# Side-chain replacements in a minibinder against a TPM domain-containing protein

The target was a TPM domain-containing protein from *Urechidicola croceus*, and the sequence used may represent a single domain of it.

Target sequence: MKMDAMEDVKGCPPTGIVFPESIGYVNDFTYLFSENETTLLTKRIDSFKLVSSNEIAIVTLDSVPYNINQFTDDLGNYWGVGKKDKNNGLIILVSKMNRKVRISTGLGTRKILTDSICNEIIQNQMIPMFKEDNFYQGVDDALDLVFQTWK

Starting 64-residue minibinder: KRKNKNGEYYFLGIELSLKQLLKLRKQLKRYYKITGDEDVKEDLEDTEEEIKEKKKKLKKEGKQ

Here is the predicted structure of the unmutated complex.
């Protein structure tokens, strides 16, 4: 298990819930992205990490077992997204069957990508594309704003 | 139906098939049994309503 990148562990999942293991930057467990789309997103996230040290993960699930805000925070902590001394992680969770999306940020990231900014990105960039079943474009557009803002 | 609230964002414009709704219901029932989470219970109730509406629409159109 990777070291937790956040300073505080906010909770463990309830007994009987198992977190998926990370398989990279893009964890498309529900096949929302094509192989090419996954490659494009991965390259963008990797390039951003190389220039900024900031860490981003994307995960897709059918459904979530409890409050999506708490679950996404917990998953980001479990995967150790971001560097422990910077808390510079960000995780995007998309659940097509729940029809929900969440951006969770480490404490360091939150100083720059505030909750208000993340919610605006979701509402203006992601949701319109998701309603048209265009998950790749919604996520790719979100990354544009994340990269612009987080520098 | 539900609007965005407190950092939760919903894109309910995507219509699920009856098969997908039944799968989602099964998953949410299991999760609620394990976690007791009220957000999961609310999702389950919404899914049950969608199933009823989908079945009603299919009967009216003579489809299953």
């Amino acid at each position: 298990m990777k070291m937790d990148a956040m300073e505080d562990v906010k909770g463990c999942p309830p007994t009987g819930i198992v977190f998926p293991e990370s398989i990279g930057y893009v964890n498309d467990f529900t096949y929302l992205f094509s192989e090419n789309e996954t490659t494009l997103l991965t390259k963008r996230i990797d390039s951003f990490k190389l220039v900024s040290s900031n860490e981003i993960a994307i995960v897709t699930l059918d459904s979530v077992p409890y409050n999506i805000n708490q679950f996404t925070d917990d998953l980001g902590n479990y995967w150790g997204v971001g560097k422990k001394d910077k808390n510079n992680g960000l995780i995007i969770l998309v659940s097509k069957m729940n029809r929900k999306v969440r951006i969770s940020t480490g404490l360091g990231t939150r100083k720059i990508l505030t909750d208000s900014i993340c919610n605006e990105i979701i509402q203006n960039q992601m949701i319109p594309m998701f309603k048209e079943d265009n998950f790749y474009q919604g996520v790719d557009d979100a990354l544009d704003l994340v990269f612009q803002t987080w520098k | 139906k539900r609007k965005n609230k407190n950092g939760e964002y919903y894109f309910l414009g995507i219509e699920l098939s009856l098969k997908q709704l039944l799968k989602l219901r099964k998953q949410l029932k299991r999760y609620y049994k394990i976690t007791g989470d009220e957000d999961v219970k609310e999702d389950l109730e919404d899914t049950e309503e969608e199933i009823k509406e989908k079945k009603k629409k299919l009967k009216k159109e003579g489809k299953q």

The site centred on a target strand carrying Arg99, Lys100 and Val101, which paired with a strand of the binder. On one side lay a helical target surface containing Ile122, Ile127, Phe130 and Phe135. On the other, the binder's helices met target loops bearing Ile17, Pro65 and Met97. All structures and effects described here are computational predictions, and none was checked by experiment.

Each mutant was compared with its parent sequence, the best design at that point. Residues belong to the binder unless assigned to the target.

## Tryptophan in place of Ile14

Loop residue Ile14 rested against target Phe130, Lys131 and Phe135, and its backbone hydrogen-bonded to target Arg99. Tryptophan here was predicted to weaken binding greatly and was not kept. The mutant could not be placed reliably, perhaps because the bulky indole did not fit this arrangement of the loop.

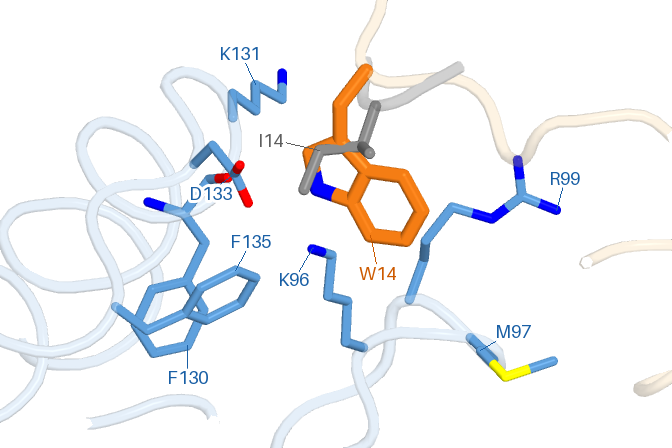
Tryptophan (orange) in place of Ile14 (gray), with target residues in blue, including Arg99, Phe130 and Phe135. In every panel, a dashed line is a polar contact in that particular model; the text follows the consensus of the predictions, so the two can differ.

## Histidine, tryptophan, proline and tryptophan in place of Tyr9, Gly13, Gln20 and Asp43

Tyr9 paired with target Val101 and hydrogen-bonded to target Asn119, while Asp43 formed a salt bridge with target Lys100. Gly13 and Gln20 grazed target Lys131 and Met97, respectively. The mutant was far inferior by the score and was discarded. No dependable binding mode emerged. A proline within a helix, a crowded loop or the lost charge could each have contributed.

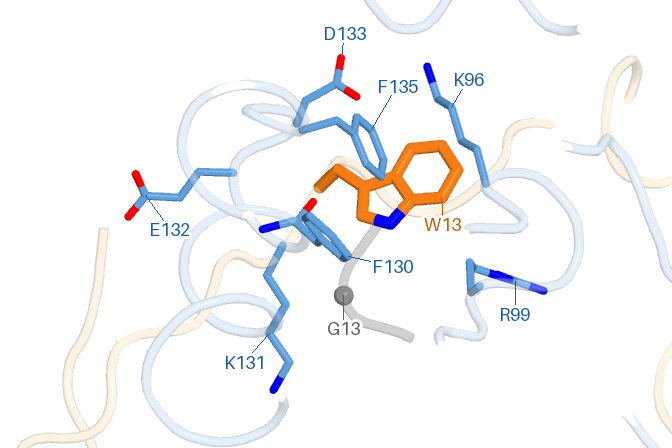
Tryptophan in place of Gly13, overlaid on the parent's pose near target Phe130, Lys131 and Glu132.

## Methionine, isoleucine, tryptophan and serine in place of Lys1, Tyr9, Ile14 and Asp37

Lys1 had no stable partner, Tyr9 lay across target Asn119, Ile122, Gln123 and Ile127, and Ile14 met target Phe130, Lys131 and Phe135. Asp37 touched target Tyr66 and hydrogen-bonded to the backbone of target Asn67. With all four replacements, the modelled interaction became much stronger, and this mutant became the parent sequence.

Ile9 preserved the backbone pairing with target Val101 and contact with target Asn119 and Ile122. Trp14 lay against target Lys96, Arg99 and Phe135, Ser37 touched target Tyr66, and Met1 remained free. Phe11 lost contact with target Lys96, but Asn6 and Gly7 gained backbone hydrogen bonds to target Asn67 and Asn69, respectively, and Glu8 reached target Asn67.

Isoleucine favors strands and may have helped the preceding loop settle, although no single replacement can be credited. Since Trp14 alone had been unfavorable, its effect may depend on its neighbors, or the other changes may have outweighed it.

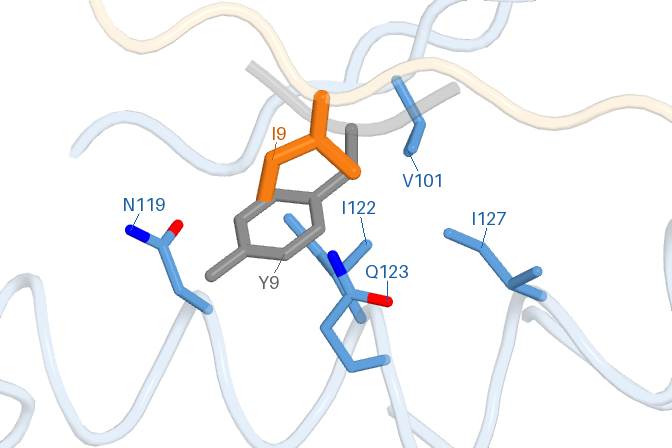
Isoleucine in place of Tyr9, beside target Val101, Asn119 and Ile122.

## Phenylalanine in place of Val40

Val40, in the second helix, sat against target Pro65. The phenylalanine mutant was predicted to bind far more weakly and was dropped. Its position on the target was uncertain, and the ring was probably too large for the space between helix and target loop.

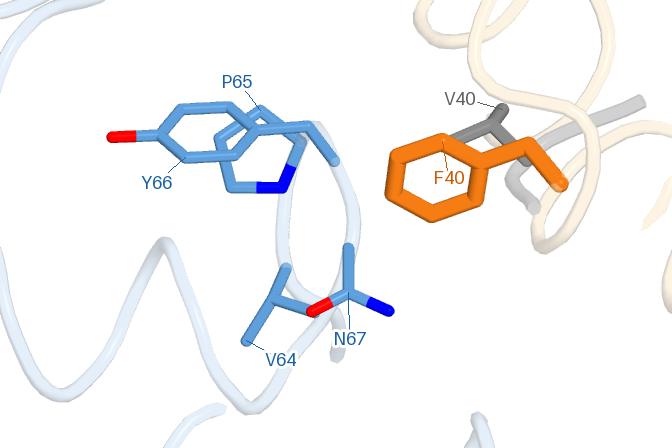
Phenylalanine in place of Val40, near target Pro65 and Tyr66.

## Isoleucine in place of Leu24

From the first helix, Leu24 made a hydrophobic contact with target Met97. Isoleucine was predicted to diminish binding sharply, so leucine stayed. No reliable complex was obtained. Branching next to the backbone may have disturbed the helix or its packing, but the contacts do not explain so large an effect.

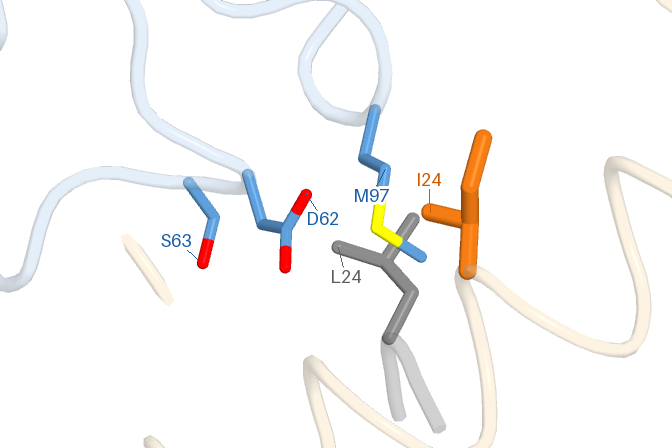
Isoleucine in place of Leu24, with target Asp62, Ser63 and Met97.

## Threonine in place of Asp43

Asp43, in the second helix, hydrogen-bonded to target Asn98 and formed a salt bridge with target Lys100. The modelled interaction became much weaker with threonine, and the parent sequence stood. The mutant lacked a well-defined pose, suggesting that a neutral hydroxyl could not substitute for the carboxylate.

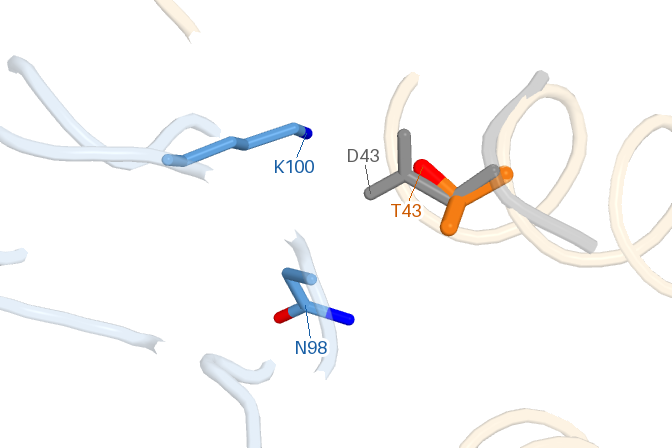
Threonine in place of Asp43, with target Asn98 and Lys100.

## Alanine, asparagine and two phenylalanines in place of Gly7, Glu8, Gln20 and Lys23

The Gly7 backbone hydrogen-bonded to target Asn69, and Glu8 and Lys23 formed salt bridges with target Lys100 and Asp62, respectively. Gln20 only brushed target Met97. This combination was predicted to weaken binding severely and was set aside. It yielded no trustworthy placement. Removing both charge pairs is a plausible cause, although the loop may also need glycine's flexibility.

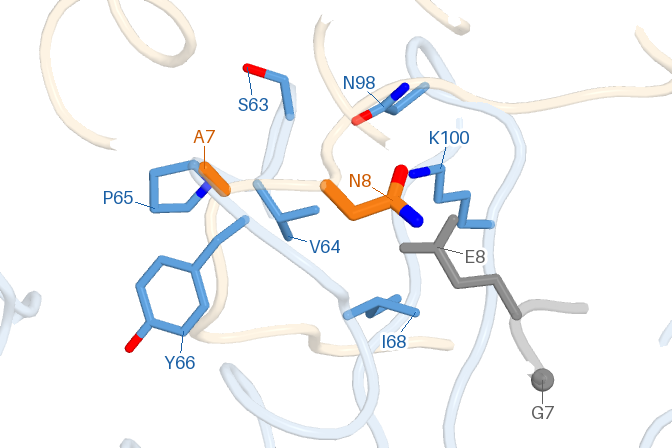
Asparagine in place of Glu8 and alanine in place of Gly7, overlaid near target Tyr66, Ile68 and Lys100.

## Two tyrosines, aspartate and asparagine in place of Ile9, Phe11, Gly13 and Tyr31

Ile9 and Phe11 paired with the target strand at Val101 and Arg99, and Gly13 grazed target Lys131. Tyr31 covered target Ile17, Ser63, Val64 and Pro65. By the score, the mutant was inferior, and it was not carried forward.

Both strand pairings disappeared. Tyr9 moved to target Ile68 and Lys100, and Tyr11 touched only target Arg99. Asn31 hydrogen-bonded to target Ser63 and touched target Pro65, while Asp13 had no steady partner. Trp14 and Leu24 gained contacts, but residues 6 to 8 lost hydrogen bonds. The displaced strand probably mattered, whichever replacement moved it.

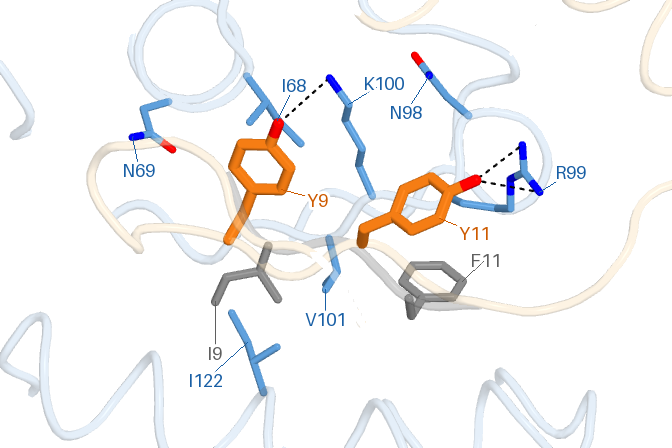
Tyrosines in place of Phe11 and Ile9, with target Ile68, Arg99, Lys100 and Val101.

## Valine in place of Asp43

Asp43 linked the second helix to target Asn98 and Lys100. With valine there, the binder was predicted to bind much more weakly, and aspartate was retained. No convincing pose was found, plausibly because a nonpolar side chain offers neither a hydrogen bond nor a countercharge.

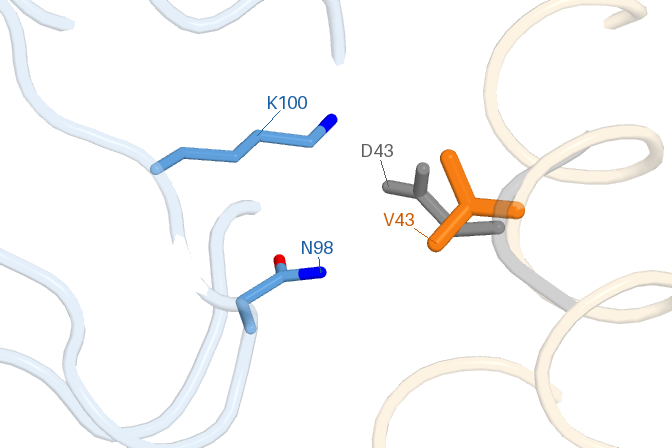
Valine in place of Asp43, overlaid beside target Asn98 and Lys100.

## Asparagine in place of Asp39

Asp39, early in the second helix, leaned on target Asn67. Asparagine proved far inferior by the score and was rejected. The binding geometry was unresolved. That modest contact does not account for the result, though a negative charge near a helix's amino terminus can stabilize it.

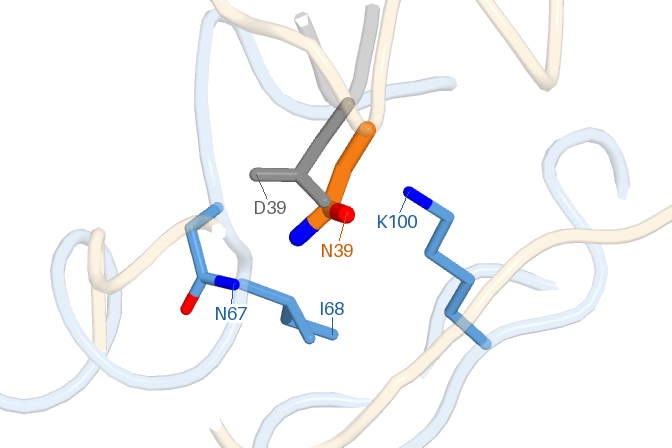
Asparagine in place of Asp39, overlaid near target Asn67, Ile68 and Lys100.

## Serine, valine, tyrosine and tryptophan in place of Glu8, Ile9, Gln27 and Thr35

Glu8 paired with the charge of target Lys100, and Ile9 touched target Asn119 and Ile122. Gln27 hydrogen-bonded to target Ser63, and Thr35 to the backbone of target Pro65. Together, the replacements were predicted to diminish binding greatly, and none was kept. The complex could not be modelled with confidence. Lost polar contacts and added bulk on the first helix were both possible causes.

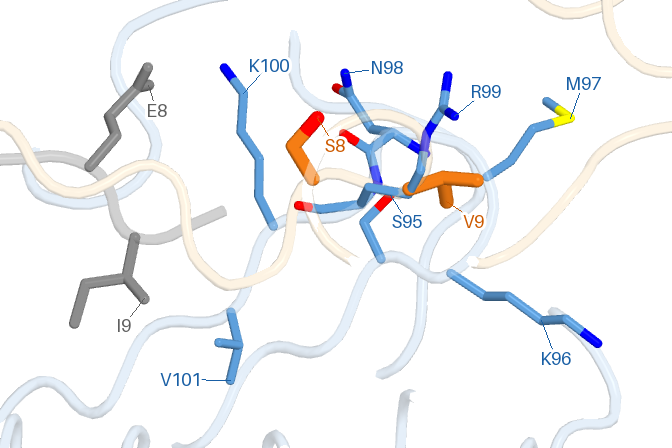
Valine in place of Ile9 and serine in place of Glu8, overlaid near target Arg99, Lys100 and Val101.

## Aspartate in place of Leu12

Leu12, in the loop after the strand, made only glancing contact with target Arg99. Aspartate was predicted to boost binding and entered the parent sequence. Asp12 formed a salt bridge with that arginine, while Trp14 lost its contact there. The charge pair apparently offered more than the marginal packing it displaced.

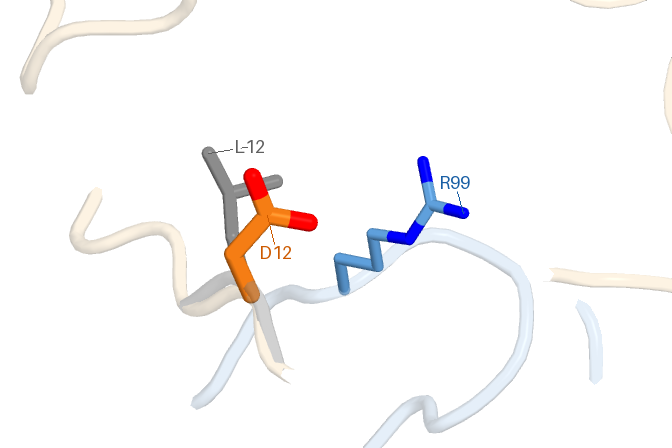
Aspartate in place of Leu12, beside target Arg99.

## Glycine in place of Asp43

In the new parent sequence, Asp43 still engaged target Asn98 and Lys100. Glycine made the modelled interaction far weaker and was not adopted. The binder took a different pose, with Gly43 just skimming target Met97. As with threonine and valine, the missing carboxylate was the likely cause, and glycine may also have loosened the helix.

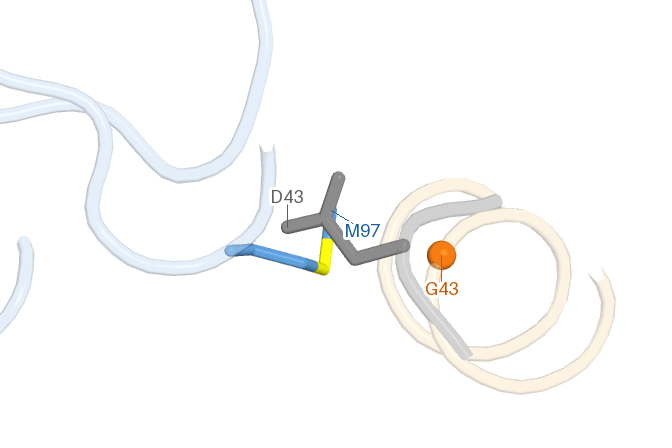
Glycine in place of Asp43, near target Met97, with the parent overlaid on the mutant's pose.

## Glutamate in place of Tyr31

The ring of Tyr31 extended from the first helix over target Ile17, Ser63, Val64 and Pro65. Glutamate was predicted to weaken binding substantially, so tyrosine remained. No credible placement resulted, and a charged side chain probably suited this largely nonpolar patch poorly.

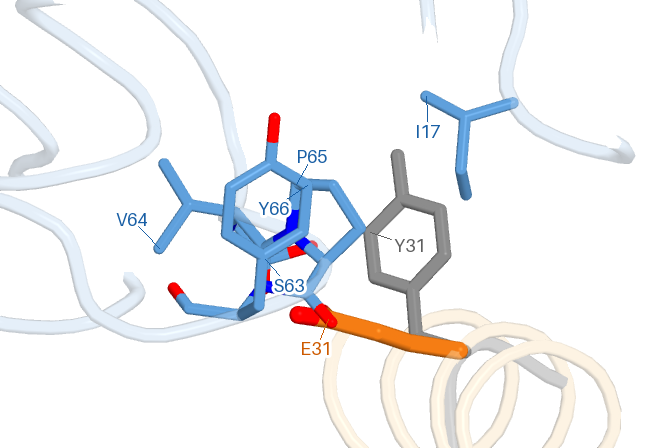
Glutamate in place of Tyr31, overlaid near target Ile17, Val64 and Pro65.

## Leucine, serine, lysine and methionine in place of Asn4, Gly7, Phe11 and Leu28

Phe11 nestled among target Val101, Ile127, Phe130 and Phe135, and the Gly7 backbone hydrogen-bonded to target Asn69. Asn4 lightly touched target Gln123, as Leu28 did target Ser63 and Asn98. The mutant was greatly inferior by the score and was abandoned. Its pose remained undetermined. Lysine in a hydrophobic pocket was a likely liability, but that replacement was not tested alone.

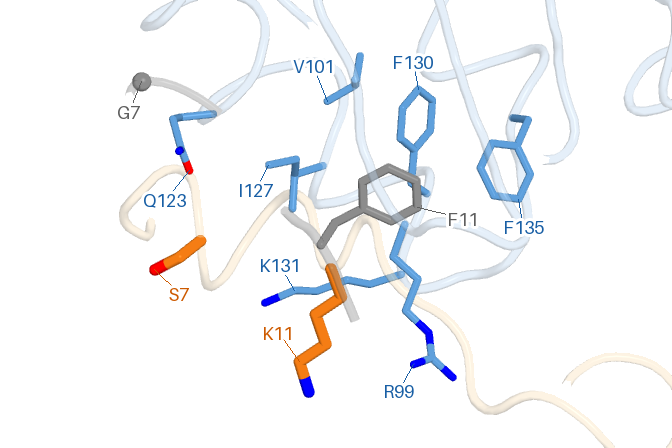
Lysine in place of Phe11 and serine in place of Gly7, overlaid near target Val101, Ile127 and Phe130.

## Histidine in place of Asn4

Loop residue Asn4 scarcely reached target Gln123. Histidine left predicted binding essentially unchanged, and the parent sequence was retained. His4 had no persistent contact, although Trp14 gained a backbone hydrogen bond to target Arg99. Position 4 appeared to be peripheral.

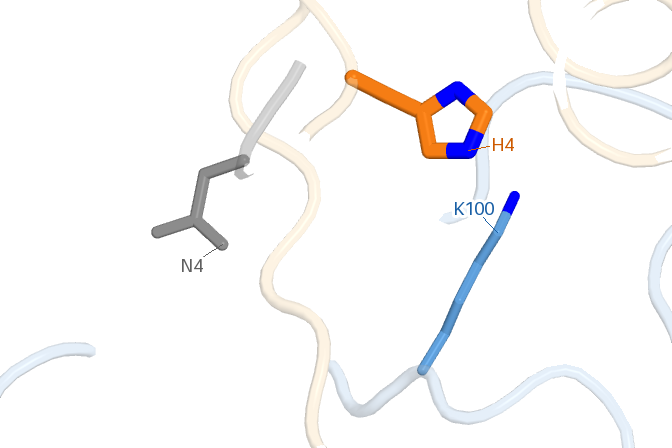
Histidine in place of Asn4, with target Lys100 and the parent overlaid on the mutant's pose.

## Phenylalanine in place of Asp12

Asp12 held a salt bridge to target Arg99. The phenylalanine mutant was predicted to bind much more weakly and was discarded. Phe12 merely grazed target Lys131, and residues 6 to 8 lost contacts with target Asn67 and Asn69. Together with the leucine comparison, this suggested that negative charge serves better here than hydrophobic bulk.

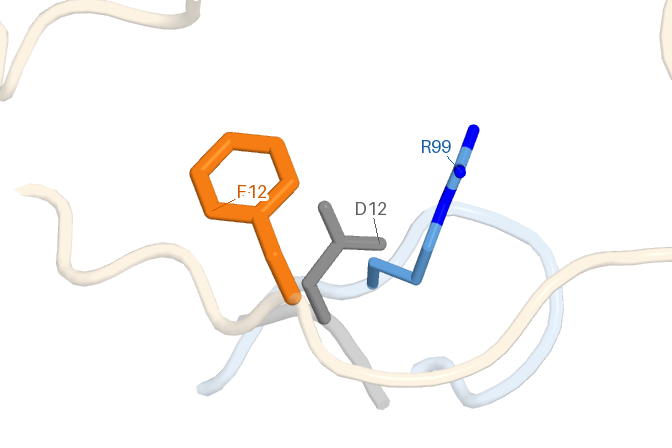
Phenylalanine in place of Asp12, with target Arg99.

## Tyrosine in place of Phe11

Phe11 paired with the backbone of target Arg99 and set its ring among target Val101, Ile127, Phe130 and Phe135. The modelled interaction became weaker with tyrosine, which was not kept. Tyr11 touched target Phe130, Lys131 and Phe135 but lost the strand pairing, and residues 6 to 8 also lost contacts. The pocket may not accommodate the extra hydroxyl without a shift of the strand.

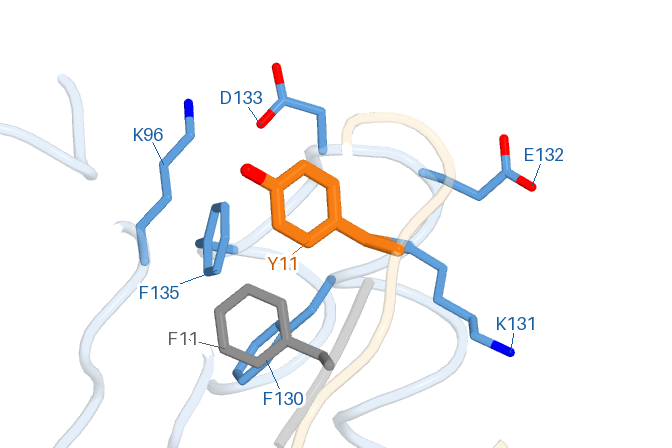
Tyrosine in place of Phe11, near target Phe130, Lys131 and Phe135, with the parent overlaid.

## Glutamate in place of Ile9

Ile9 paired with target Val101 and rested against target Asn119 and Ile122. Glutamate was predicted to diminish binding, so isoleucine stayed. Glu9 made no lasting contact, and residues 6 to 8 lost contacts with target Asn67 and Asn69, although Trp14 regained target Arg99. A carboxylate was probably unfavorable on this mostly hydrophobic surface.

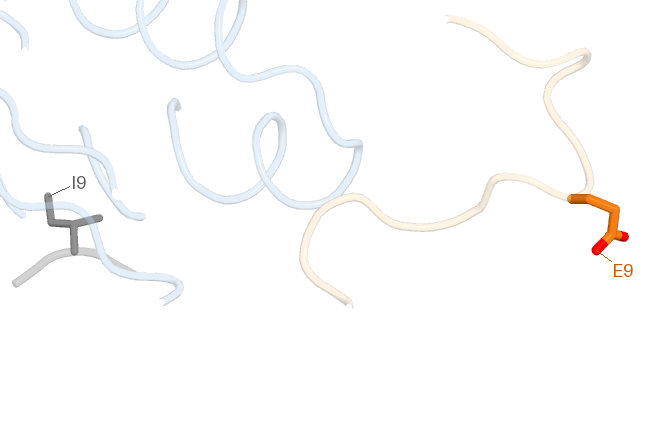
Glutamate in place of Ile9, with the parent overlaid on the mutant's pose.

## The final design and what the predictions favor

The best design carried methionine in place of Lys1, isoleucine in place of Tyr9, aspartate in place of Leu12, tryptophan in place of Ile14 and serine in place of Asp37. It was predicted to bind far more tightly than the starting design, and its interface was modelled with confidence.

Final sequence: MRKNKNGEIYFDGWELSLKQLLKLRKQLKRYYKITGSEDVKEDLEDTEEEIKEKKKKLKKEGKQ

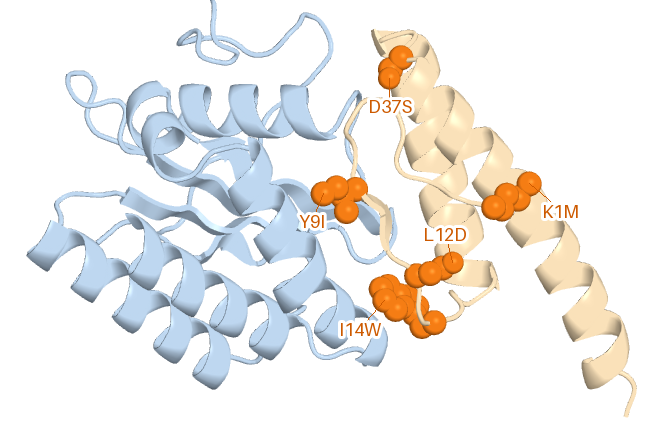
The final complex, with the target pale blue, the binder pale orange and side chains that differ from the start as orange spheres.

The predictions favor a binder strand paired with target Arg99 and Val101, bearing hydrophobic side chains: isoleucine at position 9 and phenylalanine at position 11. Around it, they favor carboxylates facing the target's basic residues, with Asp12 at target Arg99 and Asp43 at target Lys100. Glu8 and Glu50 formed similar salt bridges but were not tested individually. Backbone hydrogen bonds from Asn6 and Gly7 to target Asn67 and Asn69 accompanied the better designs.

On the helices, the predictions favor aromatic Tyr31 and compact Val40 around target Pro65, Leu24 against target Met97, and aspartate at position 39. They disfavor charges on the hydrophobic patches, loss of the carboxylates at positions 12, 39 and 43, and added bulk at position 40. Even conservative replacements at positions 11, 24 and 39 were predicted to weaken binding.